# A nanobody on the helical face of a hemerythrin-like protein

The surface this nanobody covers is mostly helix, with exposed hydrophobic side chains lying beside a run of acidic ones. It belongs to a hemerythrin-like domain-containing protein from Desulfovibrionaceae.

Target sequence: MPRIEWNDSLKLGVSEIDEQHEKLIALINDLYDAFTQGKAQDVVDNIVSEAHDYIGYHFSTEQRLMEEHGYPVMDDHIEEHEDYILKSSDYLMASQDSDKNLPQDVLDYLTDWWKSHINGTDRKLTHFLKEKGIQ

Starting nanobody: QVQLVESGGGLVQPGGSLRLSCAASGFPLSRVAMSWVRQAPGEGFEWVSSIILGGYILDGDSAKGRFTTSRDDAKNTLYLQMSNLQPEDTGVYYCATGFSRKRPERYVSWGQGTQVTVSS

Here is the predicted structure of the unmutated complex.
């Protein structure tokens, strides 16, 4: 199943966002591996916690940049963040009745979401920021 | 079984304060986004505030400068500290799982709500 491979084609040209995307991708890959390889529960819990913290950090960074610079389609962009948060919350709540790992198709959906978000929605944001002189 | 139970509402005078609580059971609320949403009489739902992944707080316009969202993981409880309340803050306050600023139909689980009435 696909992991997200970090490479230069994912760089968008805004250093704060690129640094966060590289770290985020590493954490998403660690999360994917933790579930698919059946790592010990305490290792899984730590990886989940670290990824959750960083995802929240990254979303808050993008919201700050959009607000500070008046991004015209900020609402559409934030709605994608809302979709991710709702979908991941729904799966986590559904899994509370069993000590099971996330199903493979859920893991694939969440990781594919990040690839699409970075290359599509975040690329539009970074294009806008670069027009404003932000690198 | 997922349950959310709000409490702490009541009648206050303009300028007063209230602290709302949302006790969660059936899941650890630190693992999901949680929101406060309110509904004034005869109106639609208005997003008030959220705590998202990593404990980051996102506030709606109604909350800025006056309301503070927080979470006690040991008690599995979400809080909304409200200050300087005004009559337009009157409504039923809900906690819900998820985060959506404009589309309340997207929240997953809801509490029953707690009434806040600001009146002289």
């Amino acid at each position: 199943m696909p992991r997200i491979e970090w490479n230069d084609s994912l760089k968008l040209g805004v250093s704060e966002i690129d640094e966060q995307h590289e770290k985020l991708i590493a954490l998403i890959n660690d999360l994917y591996d933790a579930f698919t390889q059946g790592k010990a529960q305490d290792v899984v819990d730590n990886i989940v916690s670290e990824a959750h913290d960083y995802i929240g950090y990254h979303f808050s960074t993008e919201q700050r940049l959009m607000e500070e610079h008046g991004y015209p389609v900020m609402d559409d962009h934030i709605e994608e963040h809302e979709d991710y948060i709702l979908k991941s919350s729904d799966y986590l709540m559904a899994s509370q009745d069993s000590d099971k790992n996330l199903p493979q198709d859920v893991l694939d959906y969440l990781t594919d979401w990040w690839k699409s978000h970075i290359n599509g929605t975040d690329r539009k944001l970074t294009h806008f920021l670069k027009e404003k002189g932000i690198q | 079984q997922v349950q959310l139970v709000e409490s702490g509402g009541g009648l206050v005078q303009p300028g007063g304060s209230l602290r709302l609580s949302c006790a969660a059971s059936g899941f650890p609320l630190s693992r999901v986004a949680m929101s406060w949403v309110r509904q004034a009489p005869g109106e639609g739902f208005e997003w008030v505030s959220s705590i998202i992944l990593g404990g980051y707080i996102l506030d709606g316009d109604s909350a800025k400068g006056r309301f503070t969202t927080s979470r006690d993981d040991a008690k599995n409880t979400l809080y909304l500290q409200m200050s300087n309340l005004q009559p337009e803050d009157t409504g039923v306050y809900y906690c819900a799982t998820g985060f959506s600023r404009k589309r309340p139909e997207r929240y997953v689980s809801w509490g029953q709500g707690t009434q806040v009435t600001v009146s002289s």

Every structure here is a model, and every gain, loss or tie is a computed estimate rather than a measurement. Numbering runs sequentially along each chain, with no antibody scheme.

At the start, the binder's CDR1 lies against target S89, M93 and Q96. CDR2 covers target H52, I55, G56, Y57 and I85, while CDR3 reaches the target's acidic D75, E79, E82 and D83. Each variant is made from the best design so far, called the parent, and compared with it. All changes are in the binder.

## CDR2 and CDR3 against the helices

What does L53I/T97D do to the starting design?

Prediction: The effect is strongly negative. Binder L53 rests on target H52 and I55, whereas isoleucine sits against S89 and L92 and hydrogen-bonds to H52 through its backbone. Aspartate at 97 loses threonine's contact with target M93, plausibly because a charge suits methionine poorly. Binder R101 also loses its salt bridge to target E82.

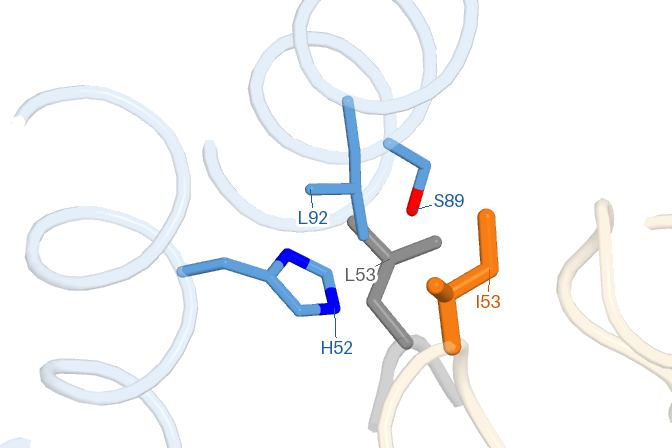
L53I near target H52, S89 and L92, with the old binder laid onto the new pose; in close-ups, old side chains are gray, new ones orange and target residues blue. Throughout, dashed lines are the polar contacts of just the one model drawn; some don't hold up in repeat predictions, and the text doesn't count them.

How does F99V/Y107D fare?

Prediction: It is expected to bind far worse, and no reliable pose emerges. Binder F99 lies on target E82 and I85, which valine may be too short to cover. Y107 has no stable target contact, but aspartate there could disturb the loop.

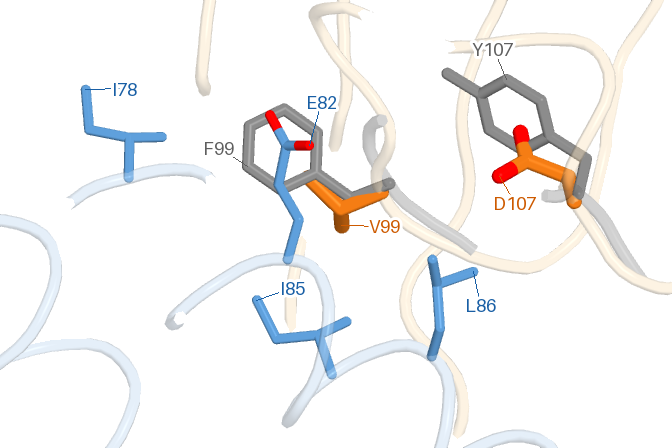
F99V/Y107D laid onto the parent's pose, with target I78, E82, I85 and L86.

What happens with G54Y?

Prediction: Computed affinity decreases sharply. Binder G54 only grazes target H52 and D53, and with tyrosine the model finds no convincing placement. There may be no room for a ring, or the loop may need glycine's flexibility.

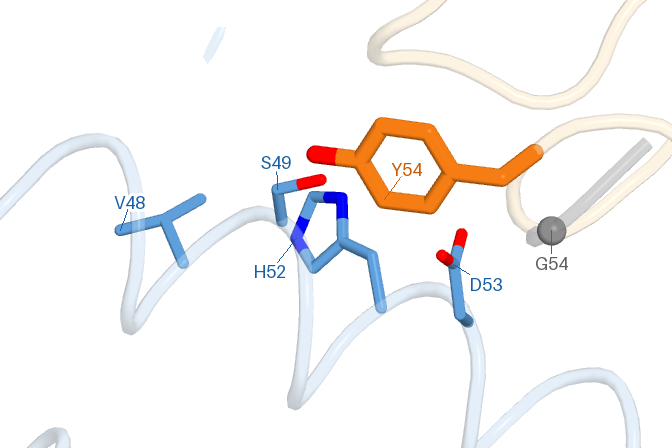
G54Y laid onto the parent's pose, with target V48, S49, H52 and D53.

And G54E at the same position?

Prediction: This variant is far inferior by the score. Glutamate reaches target Y57 but sits close to target D53, where like charges probably repel. Binder Y56 loses target G56 and Y57, and binder I52 loses I85, so the disturbance spreads along CDR2.

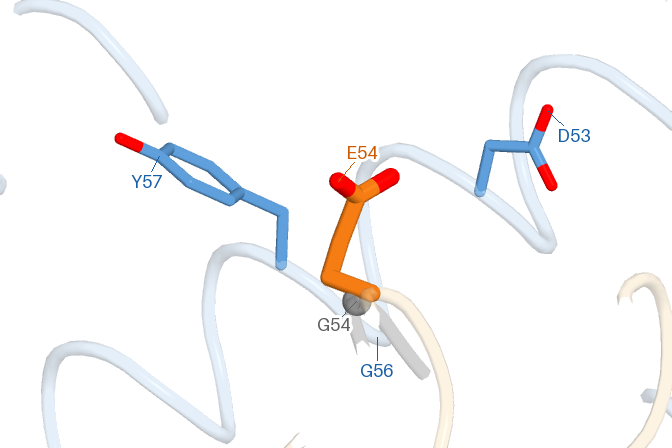
G54E near target D53, G56 and Y57, with the old binder laid onto the new pose.

Where does Y56H/F99L lead?

Prediction: Modelled binding is much worse, with no dependable pose. Binder Y56 covers target G56 and Y57, and binder F99 covers E82 and I85. Both replacements are smaller and may leave gaps, though either could be responsible.

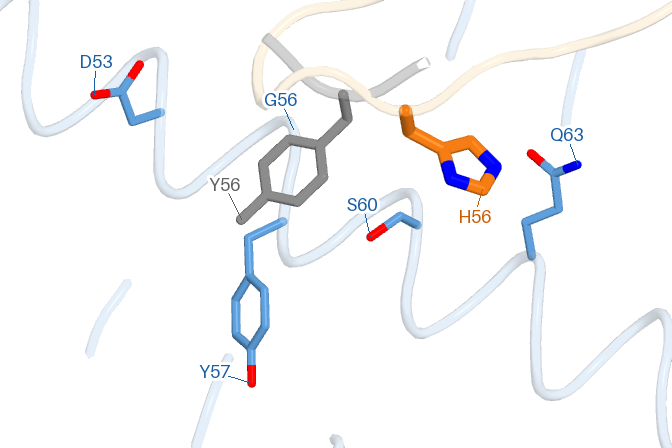
Y56H with target D53, G56, Y57, S60 and Q63.

## CDR1 and the flanks of the site

What is the effect of F27V/R31K?

Prediction: It is positive, and this variant becomes the parent. Valine keeps phenylalanine's contact with target M93. Binder R31 only brushes target D45, V48, H52 and L92, while lysine settles against Q96. That may help, but binder V32 and R106 lose their contacts with target S89 and L86, so the contacts do not fully explain the gain.

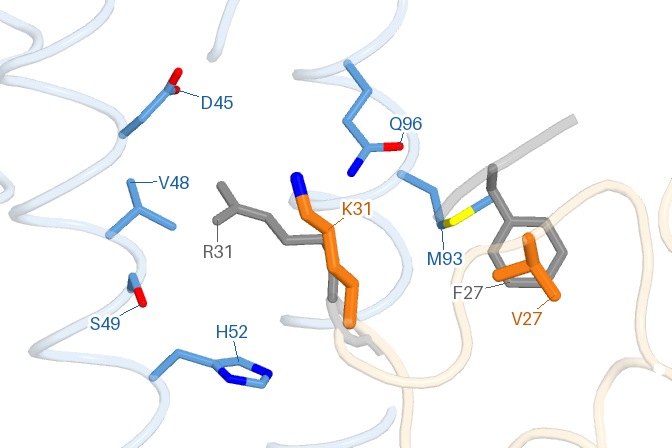
F27V/R31K with target D45, V48, S49, H52, M93 and Q96.

What about R103A?

Prediction: Estimated affinity decreases. Binder R103 forms a salt bridge with target E79, and alanine makes no lasting contact in its place. As this is the only change, the charge pair probably contributes.

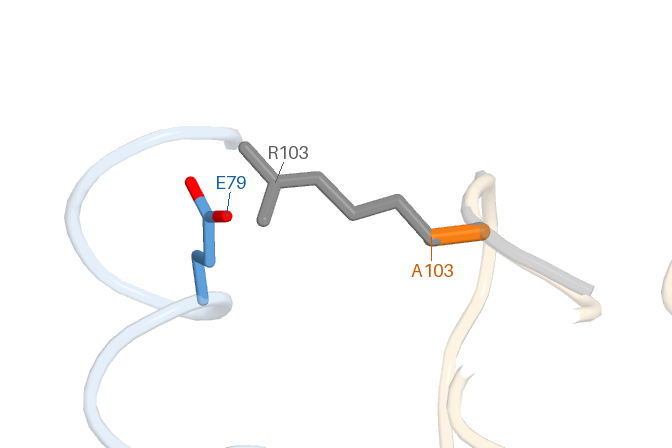
R103A beside target E79.

How does K31S/L58S compare?

Prediction: The effect is roughly neutral, and the parent stays. Serine at 31 touches target M93 where lysine touched Q96. At 58, leucine's packing on target S60 and Q63 shrinks to a faint contact with Q63. Both positions may be forgiving, or the changes may offset each other.

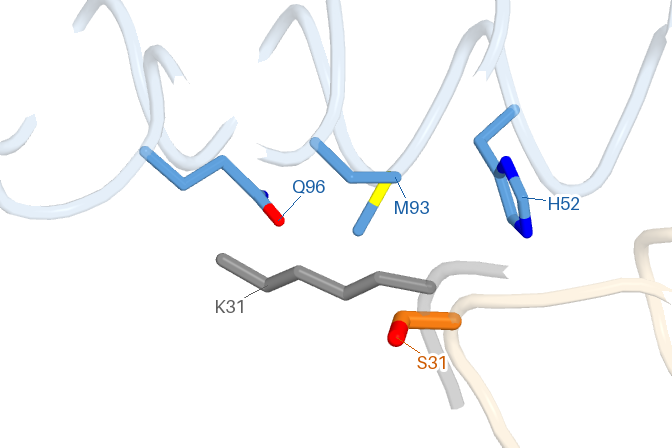
K31S with target H52, M93 and Q96.

What comes of L58Y/F99Y?

Prediction: The variant is expected to bind better, and both changes carry forward. Binder Y58 keeps target Q63 but no longer covers S60. The ring at 99 shifts from target I78 and E82 to E82 and I85. Tyrosine may suit these partly polar surfaces, although neither new hydroxyl shows a hydrogen bond and neither change can be credited separately.

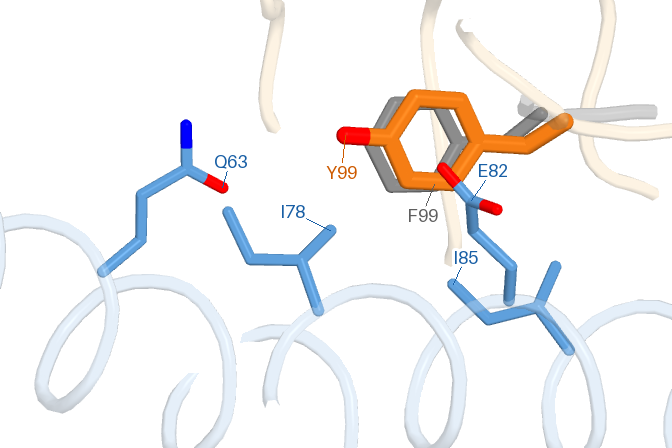
F99Y with target Q63, I78, E82 and I85.

## The acidic patch and the hydrophobic strip

What does L53F/R101L do?

Prediction: Modelled affinity decreases greatly. Binder R101 forms salt bridges with target D75 and E82 and a hydrogen bond to the D75 backbone. Leucine keeps only the packing on I78 and its own backbone bond to E82. Meanwhile, phenylalanine at 53 trades target I55 for S88. The missing charge is a likely cost, but the ring may share the blame.

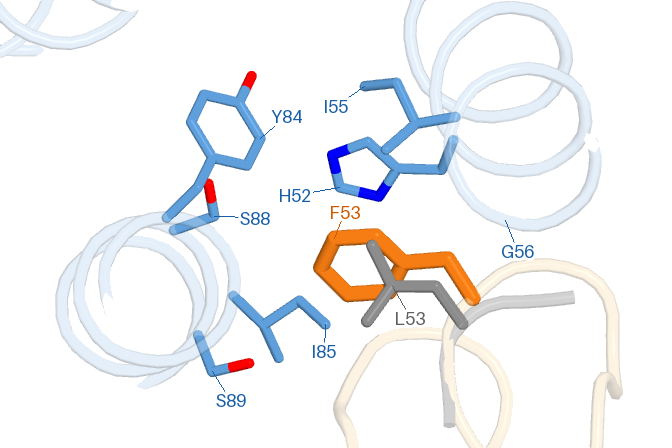
L53F with target H52, I55, G56, Y84, I85, S88 and S89.

How does V32I/R106Y turn out?

Prediction: It scores about level with the parent and is not kept. Isoleucine at 32 contacts target L92 instead of S89 and M93. Tyrosine at 106 replaces arginine's salt bridge to target D83 with a hydrogen bond, and lies against E82, D83 and L86. The broader contact may make up for the charge.

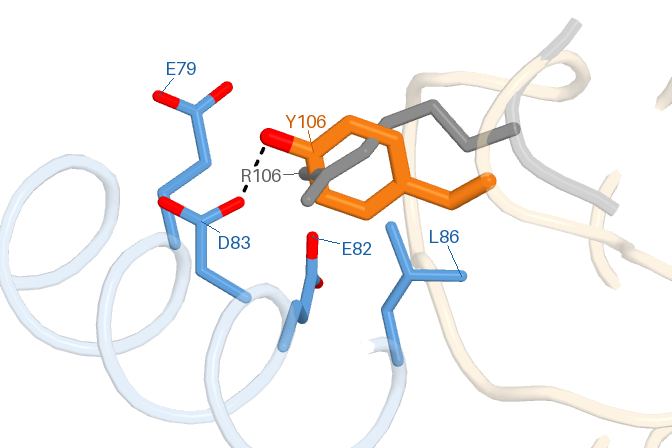
R106Y with target E79, E82, D83 and L86.

What follows from V32F/G54L?

Prediction: The computed effect is heavily negative. Phenylalanine at 32 keeps target S89 and M93 and adds L92. Leucine at 54 presses on target D53 and Y57, where glycine made little contact, and binder L53 loses target I85. Alongside G54Y and G54E, this suggests that side chains at 54 unsettle CDR2, though V32F may also contribute.

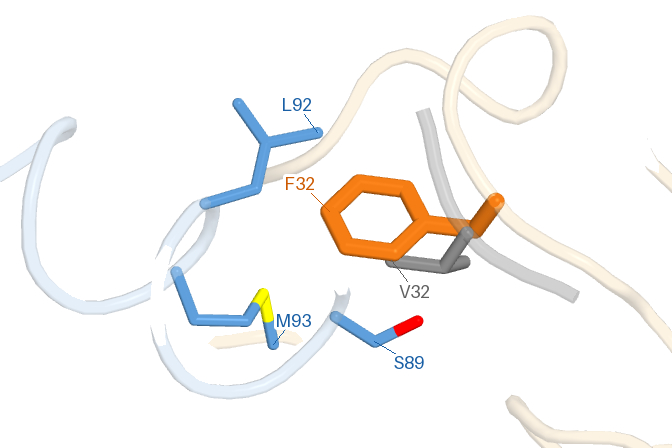
V32F with target S89, L92 and M93.

What does the reversion V27F do?

Prediction: It is superior by the score and becomes the parent. Valine touches only target M93, while phenylalanine spans M93 and Q96, and binder V2 regains M93 too. The larger ring seems to cover this end of the site more fully. In hindsight, the gain from F27V/R31K may have come from lysine.

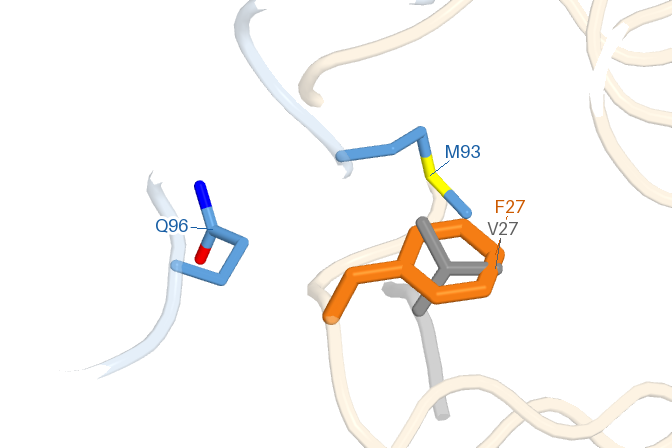
V27F with target M93 and Q96.

How about V32F/I52A?

Prediction: Binding is expected to be much worse. Phenylalanine at 32 touches the same target residues as valine, S89 and M93, while alanine at 52 loses isoleucine's hold on I85. Binder T97 and V108 also come away from target M93 and D90. A gap at 52, crowding at 32, or both could account for this.

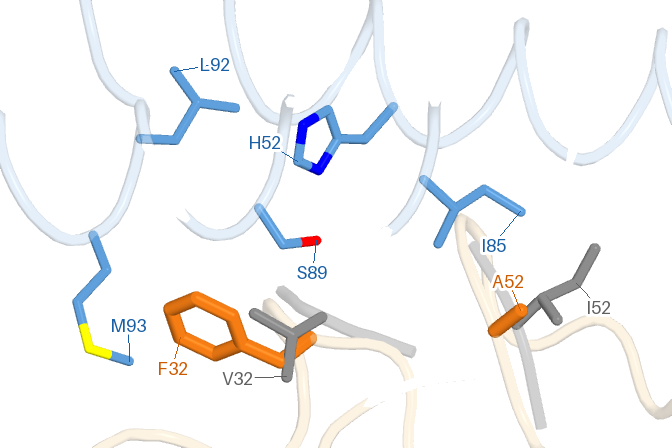
V32F/I52A with target H52, I85, S89, L92 and M93.

What is the result of F27S/G98L?

Prediction: The variant is far inferior by the score and has no trustworthy pose. Serine removes the ring that covers target M93 and Q96. Leucine adds bulk where binder G98 just skims target L86, which could push CDR3 off the helix.

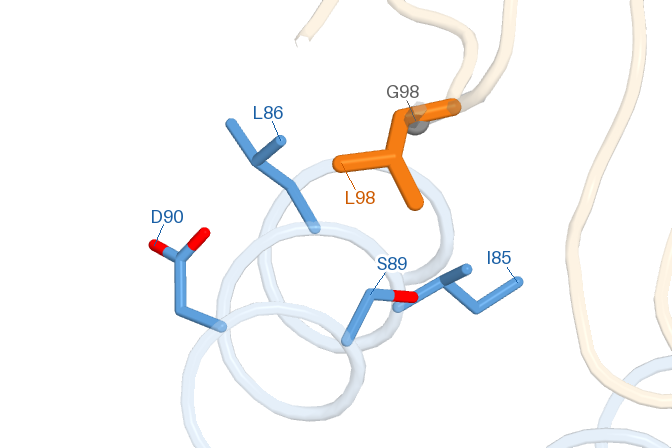
G98L with target I85, L86, S89 and D90.

## CDR3 around target E82

Does P28T/Y99F make a difference?

Prediction: Computed affinity decreases. Proline and threonine at 28 both make only glancing contact with target Q96. Phenylalanine at 99 keeps target E82 and I85 and adds I78, while binder R101 stops packing against E82. The result fits a preference for tyrosine at 99, but losing proline's rigidity could matter too.

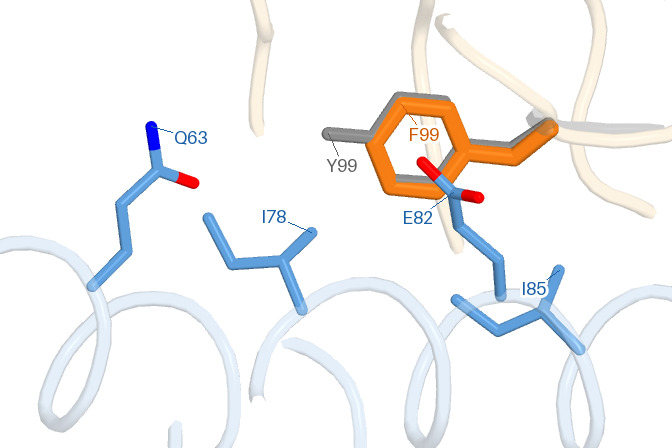
Y99F with target Q63, I78, E82 and I85.

What happens with S100N/R101F?

Prediction: The effect is severely negative, and the model cannot place the binder with confidence. Binder S100 only lightly touches target E82 and L86. R101 pairs with both D75 and E82, which phenylalanine cannot do, making that change the likelier cause.

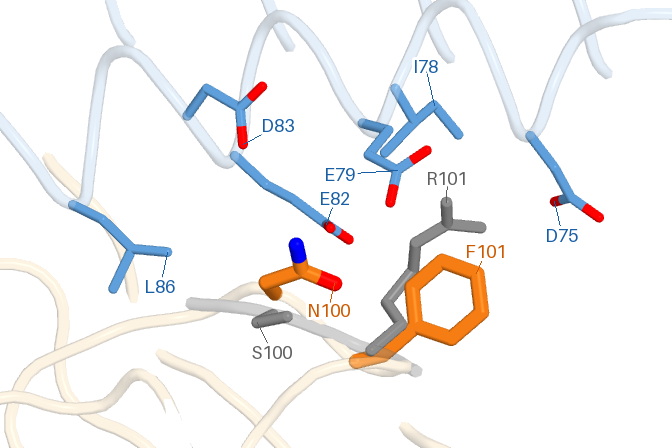
S100N/R101F laid onto the parent's pose, with target D75, I78, E79, E82, D83 and L86.

And R101Y/S109T?

Prediction: This variant is modelled to bind far worse. Tyrosine at 101 hydrogen-bonds to target D75 and keeps I78 and the backbone bond to E82, but both salt bridges disappear. Threonine at 109 loses serine's marginal contact with target M93, and binder Y99 loses I85. Every replacement of R101 comes with a second change, yet their shared outcome suggests that the charge matters.

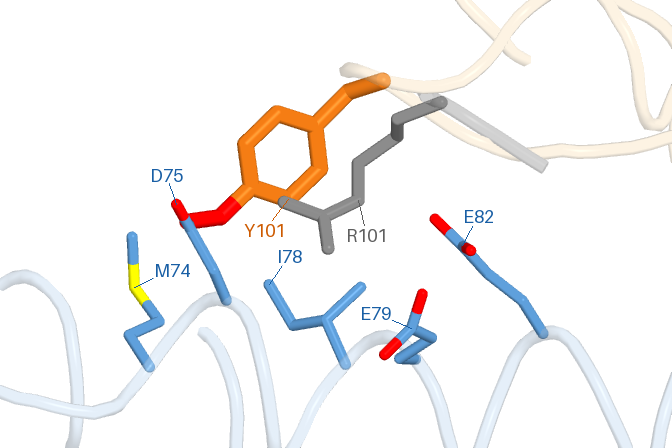
R101Y with target M74, D75, I78, E79 and E82.

## What this surface wants

The best design is the V27F variant. With position 27 restored, it differs from the start by R31K/L58Y/F99Y. It is predicted to bind far better than the starting nanobody, and its interface is modelled with confidence.

Final nanobody: QVQLVESGGGLVQPGGSLRLSCAASGFPLSKVAMSWVRQAPGEGFEWVSSIILGGYIYDGDSAKGRFTTSRDDAKNTLYLQMSNLQPEDTGVYYCATGYSRKRPERYVSWGQGTQVTVSS

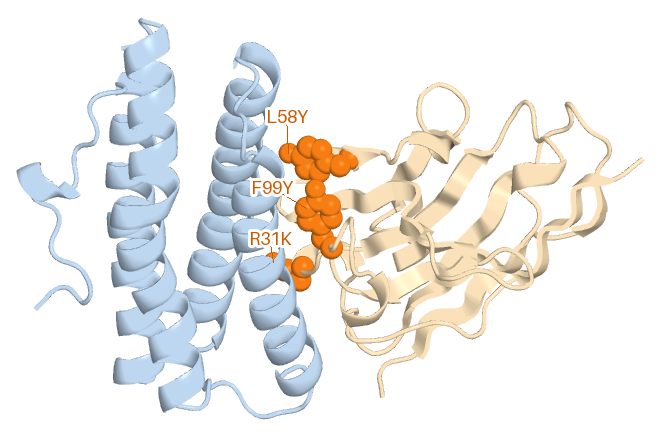
The final complex, with the target pale blue, the binder pale orange and the side chains that differ from the start as orange spheres.

The predictions favor positive charge facing the target's acidic patch. Binder R101 bridges target D75 and E82, R103 pairs with E79, and K102, which is never varied, also meets D75. Opposite target D83, binder position 106 appears to accept arginine or tyrosine.

Elsewhere they favor fitted hydrophobic and aromatic side chains. Binder F27 covers target M93 and Q96, with V2, V32 and T97 also surrounding M93. Binder I52, L53 and Y99 converge on target I85. Binder Y56 lies across target G56, Y57 and S60, and binder Y58 rests on Q63. Binder K31, which ends up hydrogen-bonded to target H52 through its backbone, seems less constrained.

The clearest things to avoid, as predicted by single changes, are a bulky or acidic replacement for binder G54 and the removal of the R103 side chain. Paired changes also argue against neutralizing R101, shrinking the side chains at 52, 56 or 99, adding bulk at 32 or 98, and placing an acid at 97 beside target M93.